Designing a nanobody against a WYL domain-containing protein from Carnobacterium divergens

Target sequence, possibly one domain of the protein: MQKQTKLGTDFEVEIKEQAKDLFYKENYPSMKLIETDKIIIKGSYQQHEEPFIANYLLRYGETILAIRPPALKKIVENRINELAKYYQNIQ

Starting nanobody: EVQLVESGGGLVQPGGSLRLSCAASGGSPGSNIFGWFRQAPGKEREFVAAISTDTGITAYADSVKGRFTISADNSKNTAYLQMNSLKPEDTAVYYCAKGELGAYYDWGQGTLVTVSS

Structure prediction before any mutation:
């Protein structure tokens, strides 16, 4: 079997307490919720998976308090801009 | 355990088209992303395209945007890669993969695509 190893990017997203139910309702095996004095989603994504991870995070809306690394935050911002443009052109 | 079987590879002239299929049998819960990768002789395996079967969201490598289209038929648990305007640089073994965010768990054995005059 030809093995293919893809470099993943680790990420963390800090969320408000009310968003815990959003995580429990839908998450992926690479993700886990860490509850200390903060509530943090830890996970990973492959380089080409930026559209998928950005779309997942959009559901959290204003319950997101922080996104790490900064590159992931930028990907989410870009996705929001793309959606805004799309909606400007629908009927 | 998931088995992935690629088909549709072959020899085609530059400018031609091919359609690859990847039929999955069995399933892992939560495994909702099909991906296509390719490896040319002497080069590292590179990403080509992916689709989320849950959302329909797609991703493409820059080198194939506008020429290749990935799609899926959930009723057949099958992904397709329509390859148009093929170039000699597209010659490679094409591998189908299935997984989820952060990991591809299952890989096919590959199908050879040769683009040559």
């Amino acid at each position: 079997m030809q093995k293919q190893t893809k470099l993943g990017t680790d990420f963390e997203v800090e969320i408000k307490e009310q968003a815990k139910d959003l995580f429990y309702k839908e998450n992926y095996p690479s993700m886990k919720l860490i509850e200390t004095d903060k509530i943090i989603i830890k996970g990973s994504y492959q380089q080409h998976e930026e559209p998928f991870i950005a779309n997942y995070l959009l559901r959290y809306g204003e319950t997101i308090l922080a996104i790490r690394p900064p590159a992931l935050k930028k990907i989410v911002e870009n996705r929001i801009n793309e959606l805004a443009k799309y909606y400007q052109n629908i009927q | 355990e998931v088995q992935l079987v690629e088909s549709g590879g072959g020899l085609v002239q530059p400018g031609g088209s091919l359609r690859l299929s990847c039929a999955a049998s069995g399933g892992s819960p939560g495994s909702n992303i099909f991906g296509w990768f390719r490896q040319a002789p002497g080069k590292e395996r590179e990403f080509v395209a992916a689709i989320s079967t849950d959302t329909g969201i797609t991703a493409y490598a820059d080198s194939v945007k506008g020429r290749f289209t990935i799609s899926a038929d959930n009723s057949k648990n099958t992904a397709y890669l329509q390859m148009n305007s093929l170039k000699p640089e597209d010659t490679a073994v094409y591998y189908c993969a299935k997984g989820e965010l952060g990991a591809y768990y299952d890989w096919g054995q590959g199908t050879l695509v040769t683009v040559s005059s």

The site centres on the target's helical residues H48, E49, P51 and F52, and a loop carrying Y28, P29 and S30. Both chains are numbered sequentially, without an antibody scheme. All structures and binding changes here are computer predictions, not experimental observations.

Each step makes substitutions in the template, the best binder so far, and they are kept only if the variant outranks it.

Step 1. Problem: What follows from E to D at position 100, A to R at 103 and Y to A at 104? In CDR3, E100 touches target P29, A103 grazes target E49, and Y104 hydrogen-bonds to target H48. Solution: The variant ranks higher and becomes the template. The pose shifts, R103 hydrogen-bonds to target Q46 and the P29 backbone, and binder Y105 takes over the H48 bond. These gains may outweigh the loss of Y104.

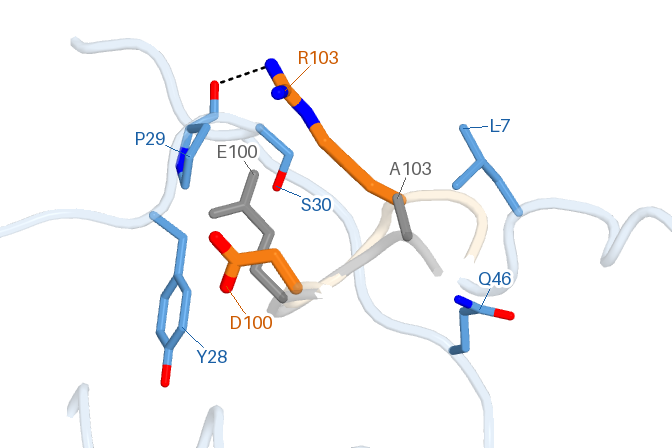
A to R at 103 and E to D at 100 (old gray, new orange), with target P29, S30 and Q46 (blue). The close-ups each come from a single predicted structure, whose polar contacts are dashed; the text counts only contacts that most of the models share.

Step 2. Problem: What about L to R at position 101, R to A at 103 and Y to E at 105? L101 nestles among target Y28, Y45, E49 and I53, R103 holds target P29, and Y105 hydrogen-bonds to target H48 and E49. Solution: Computed binding drops sharply. No reliable pose emerges, perhaps because charges suit neither a largely hydrophobic patch nor Y105's role.

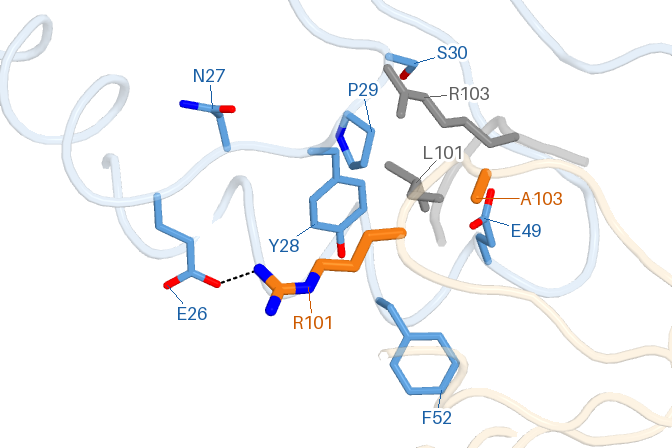
L to R at 101 and R to A at 103, with target Y28, P29 and E49.

Step 3. Problem: How do I to L at position 33 and I to P at 57 fare? Both isoleucines touch target F52, and I57 also reaches target P51 and N55. Solution: The variant is expected to be a weaker binder. L33 adds target E49, but P57 keeps only F52, suggesting that proline covers too little of the helix.

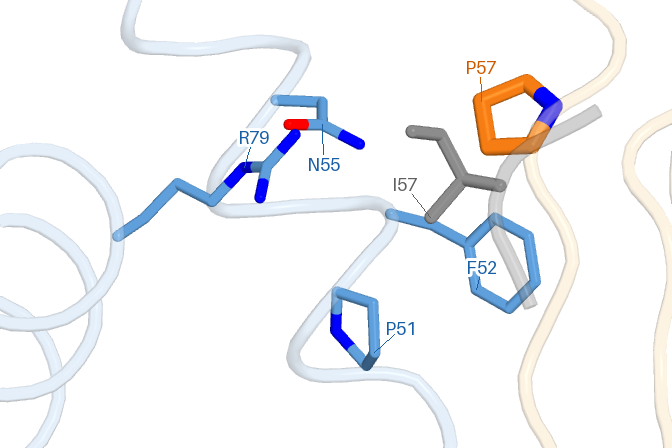
I to P at 57, with target P51, F52 and N55.

Step 4. Problem: What comes of R to N at position 103 and Y to F at 105? The arginine hydrogen-bonds to the target's P29 backbone, the tyrosine to its H48 and E49. Solution: This design ranks far lower, with no dependable pose. Asparagine is shorter and phenylalanine lacks a hydroxyl, so either could break those bonds.

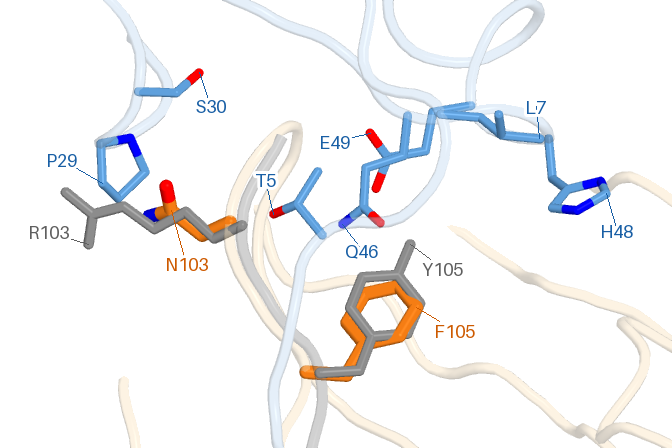
R to N at 103 and Y to F at 105, with target P29, H48 and E49.

Step 5. Problem: What happens with D to S at position 54 and G to Y at 102? D54 sits near the like-charged target E26, and G102's backbone bonds to target E49. Solution: Computed binding falls steeply, and the pose is uncertain. A ring replacing glycine may crowd CDR3, outweighing any relief of repulsion.

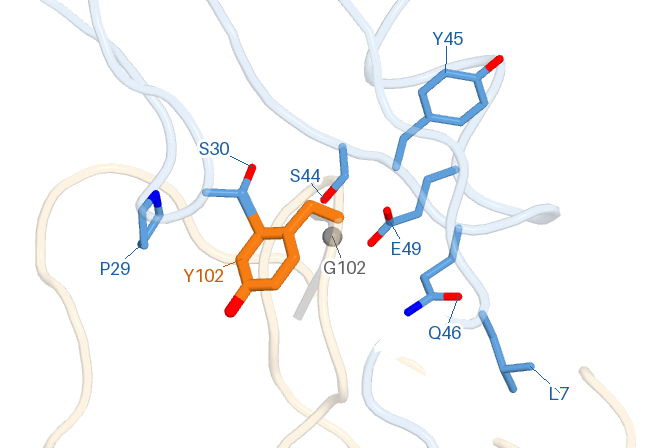
G to Y at 102, with target S44, Q46 and E49.

Step 6. Problem: What about S to N at position 52 and I to F at 57? Both CDR2 residues touch target F52, and I57 also meets target P51 and N55. Solution: The variant is predicted to bind more tightly and becomes the template. N52 adds a hydrogen bond to target Y28, while F57 offers the same helix residues a broader surface. Either could explain the gain.

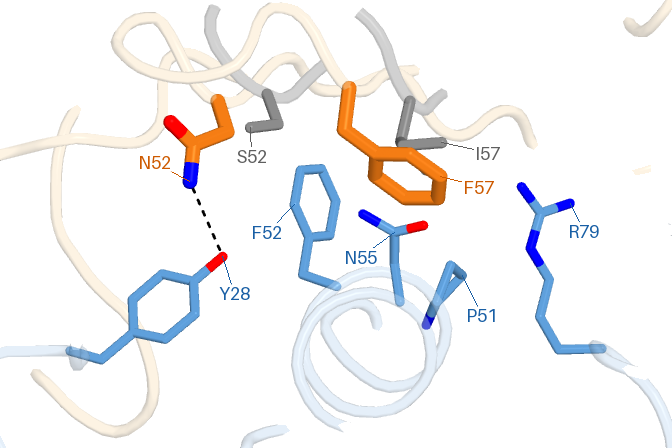
I to F at 57 and S to N at 52, with target Y28, P51, F52 and N55.

Step 7. Problem: How do A to L at position 50, I to A at 51 and N to Y at 52 fare? A50 and N52 rest against target F52, I51 grazes it, and N52 bonds to target Y28. Solution: The design ranks much lower. It docks differently, with Y52 against target P51 and R79, possibly because the larger side chains no longer fit around F52.

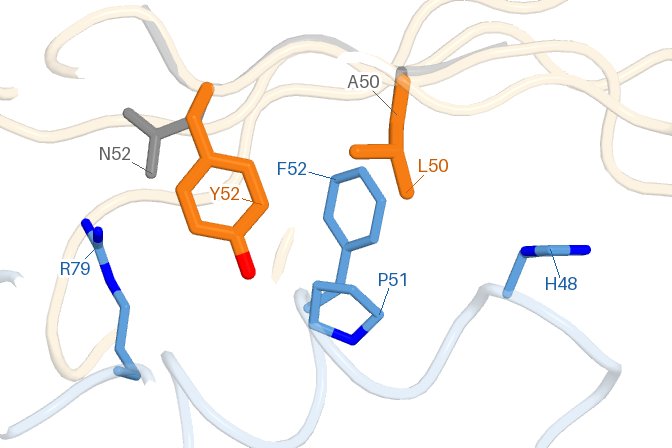
N to Y at 52 and A to L at 50, with target P51, F52 and R79, the old binder overlaid on the new pose.

Step 8. Problem: What follows from G to D at position 30 and I to R at 51? The old residues only brush target P29 and F52, respectively. Solution: Computed binding is essentially unchanged, so the template stays. Although binder I33 gains target Y28 and E49, both new residues remain peripheral, which probably explains why their charges are tolerated.

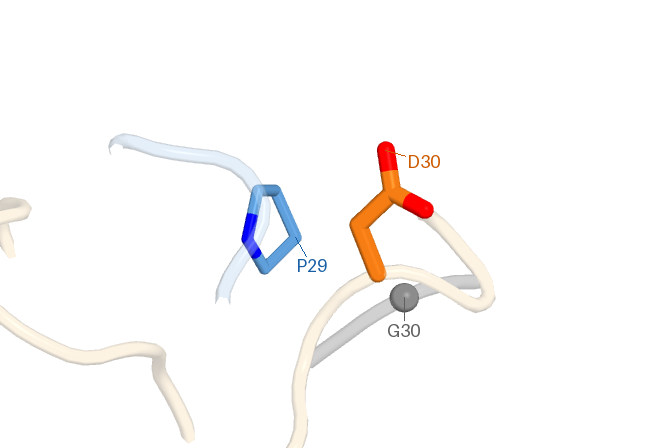
G to D at 30, with target P29.

Step 9. Problem: What comes of F to L at position 57 and Y to T at 105? F57 covers target P51, F52 and N55, while Y105 bonds to target H48 and E49. Solution: A much weaker binder is expected. No clear pose forms, and threonine may be too short to put its hydroxyl where tyrosine does.

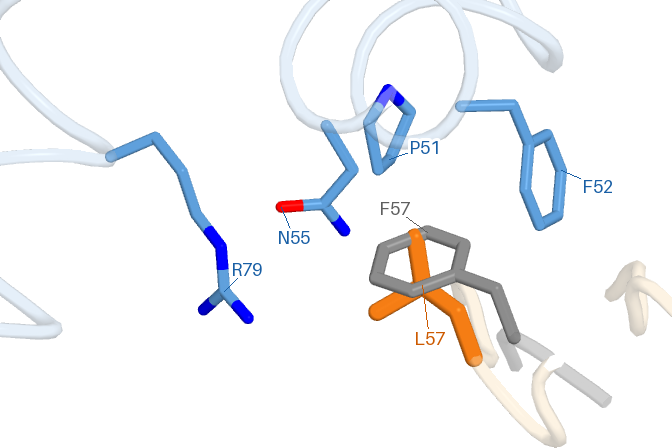
F to L at 57, with target P51, F52 and N55.

Step 10. Problem: Starting from those same contacts, what about F to I at position 57 and Y to F at 105? Solution: The variant ranks far lower and cannot be placed reliably. Earlier templates accommodate I57, so suspicion falls on the missing hydroxyl at 105.

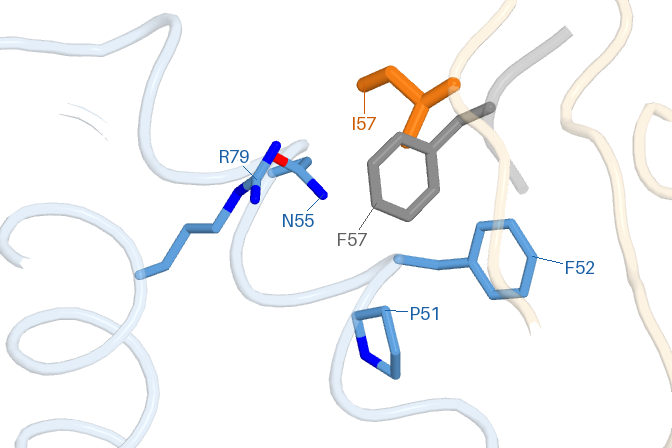
F to I at 57, with target P51, F52 and N55.

Step 11. Problem: What happens with L to H at position 101 and G to N at 102? L101 lies against target Y28, Y45, E49 and I53, and G102's backbone bonds to E49. Solution: Computed binding goes down greatly, leaving no trustworthy pose. Histidine may be too polar here, or asparagine may disfavor a backbone shape that glycine allows.

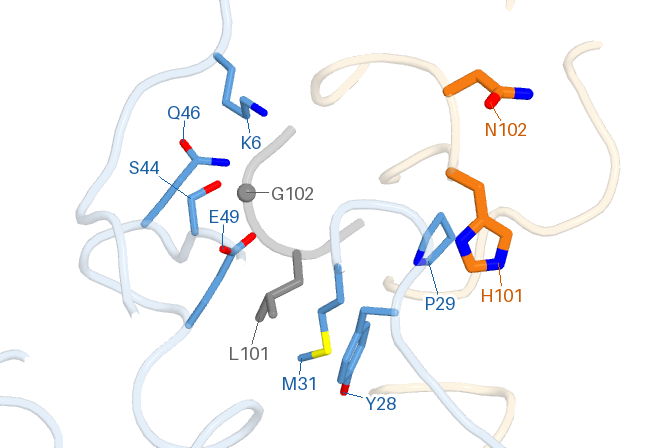
L to H at 101 and G to N at 102, overlaid on the template's pose, with target Y28, S44 and E49.

Step 12. Problem: How do R to K at position 103 and Y to F at 105 fare? R103 engages target P29, S30 and Q46, and Y105 target H48 and E49. Solution: The variant is predicted to bind far more weakly, and its pose is unresolved. Keeping the charge and the ring is apparently insufficient without the original hydrogen-bonding groups.

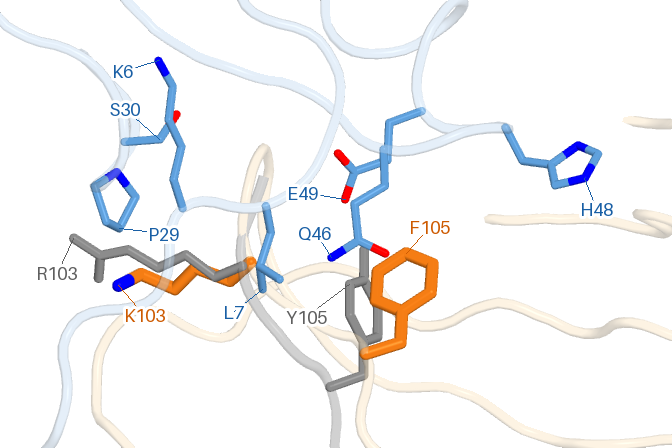
R to K at 103 and Y to F at 105, with target P29, H48 and E49.

Step 13. Problem: What about F to I at position 57, D to E at 100 and L to I at 101? F57 covers the target helix, D100 touches target P29, and L101's partners include target Y45. Solution: The design ranks lower. I57 loses target P51, E100 only skims the surface, and I101 trades target Y45 for F52. Side-chain shape seems to matter even when the chemistry is similar.

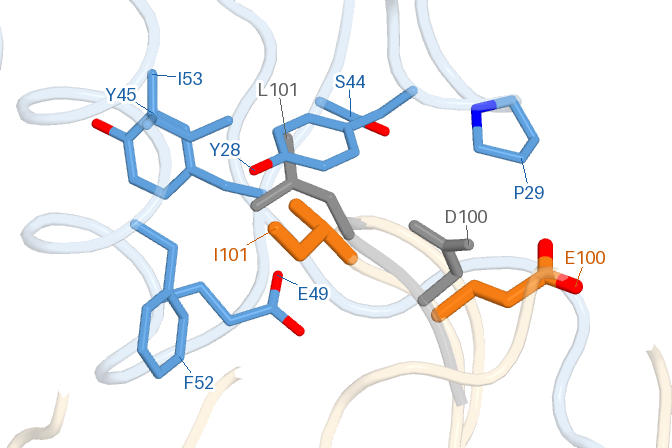
L to I at 101 and D to E at 100, with target P29, Y45 and F52.

Step 14. Problem: What follows from I to R at position 33, N to V at 52 and R to L at 103? I33 touches target F52, while N52 and R103 hydrogen-bond to target Y28 and P29, respectively. Solution: A far weaker binder is expected. R33 gains a salt bridge to target E49 and binder G102 adds backbone bonds, but the Y28 and P29 bonds vanish. Those losses, which nonpolar side chains cannot replace, may dominate.

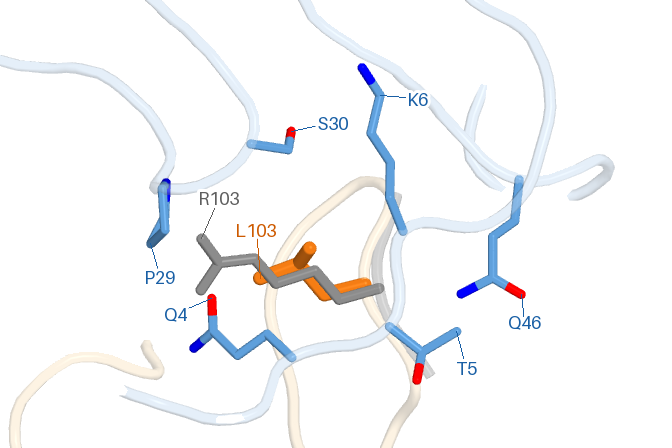
R to L at 103, with target Q4, P29 and S30.

Step 15. Problem: What comes of I to Y at position 33, R to Y at 103 and Y to I at 105? I33 meets target F52, R103 target P29 and S30, and Y105 target H48 and E49. Solution: Computed binding plunges, with no convincing pose. Disrupted CDR3 hydrogen bonds are a plausible cause, though no single substitution can be blamed.

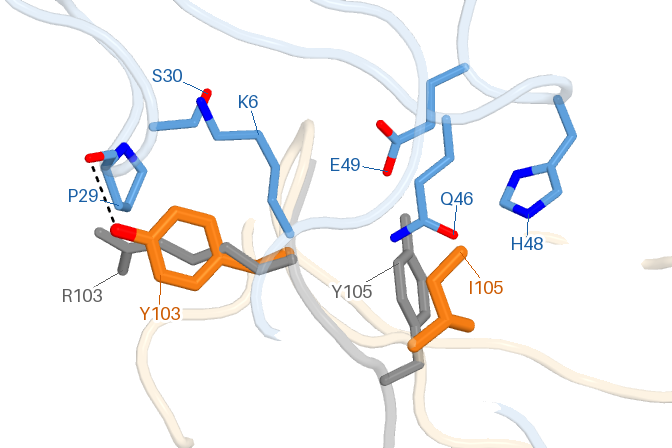
R to Y at 103 and Y to I at 105, with target P29, H48 and E49.

Step 16. Problem: What happens with S to Y at position 31 and N to P at 32? In CDR1, S31 has no lasting contact and N32 grazes target P29. Solution: The variant is expected to be a stronger binder and becomes the template. P32 rests on target Y28 and P29, Y31 brushes target Q4, and binder D100 bonds to the target's S30 backbone, while binder R103 releases P29. Proline may add nonpolar contact and stiffen the loop, though its effect is not isolated.

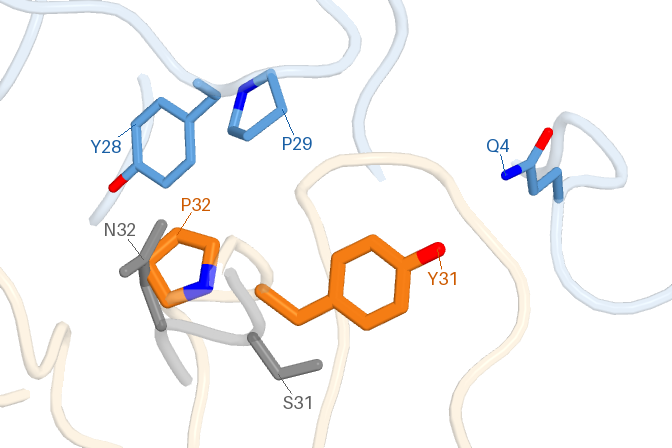
N to P at 32 and S to Y at 31, with target Q4, Y28 and P29.

The best design combines steps 1, 6 and 16 and ranks far above the start: EVQLVESGGGLVQPGGSLRLSCAASGGSPGYPIFGWFRQAPGKEREFVAAINTDTGFTAYADSVKGRFTISADNSKNTAYLQMNSLKPEDTAVYYCAKGDLGRAYDWGQGTLVTVSS

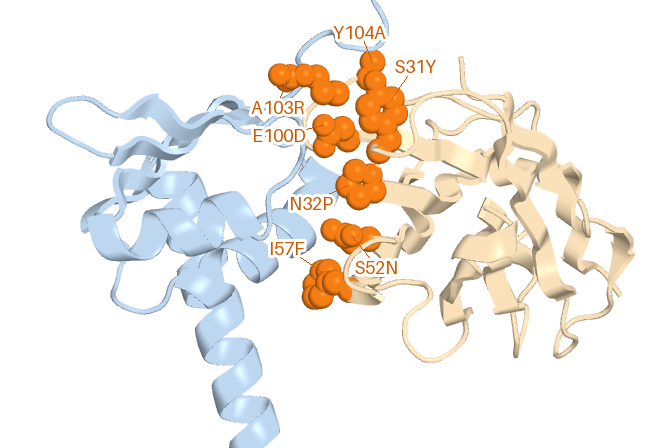
The final complex, with the target pale blue, the binder pale orange and the changed side chains as orange spheres.

The predictions favor a binder that grips both the target's helix and its Y28 to S30 loop. In CDR3, that means leucine at 101 against target Y28, Y45 and I53, and glycine at 102 for close backbone bonding. It also means aspartate at 100 beside target S30, arginine at 103 bonding to target S44 and Q46, and tyrosine at 105 bonding to target H48 and E49. Elsewhere they favor proline at 32 and asparagine at 52 against target Y28, with a small residue at 50 and phenylalanine at 57 against target F52.

They disfavor bulk at binder positions 50, 52 and 102, polar residues at 101, proline at 57, and replacing R103 or Y105. Every variant lacking Y105 loses a reliable pose. Because the substitutions always come in groups, each single-position preference remains an inference.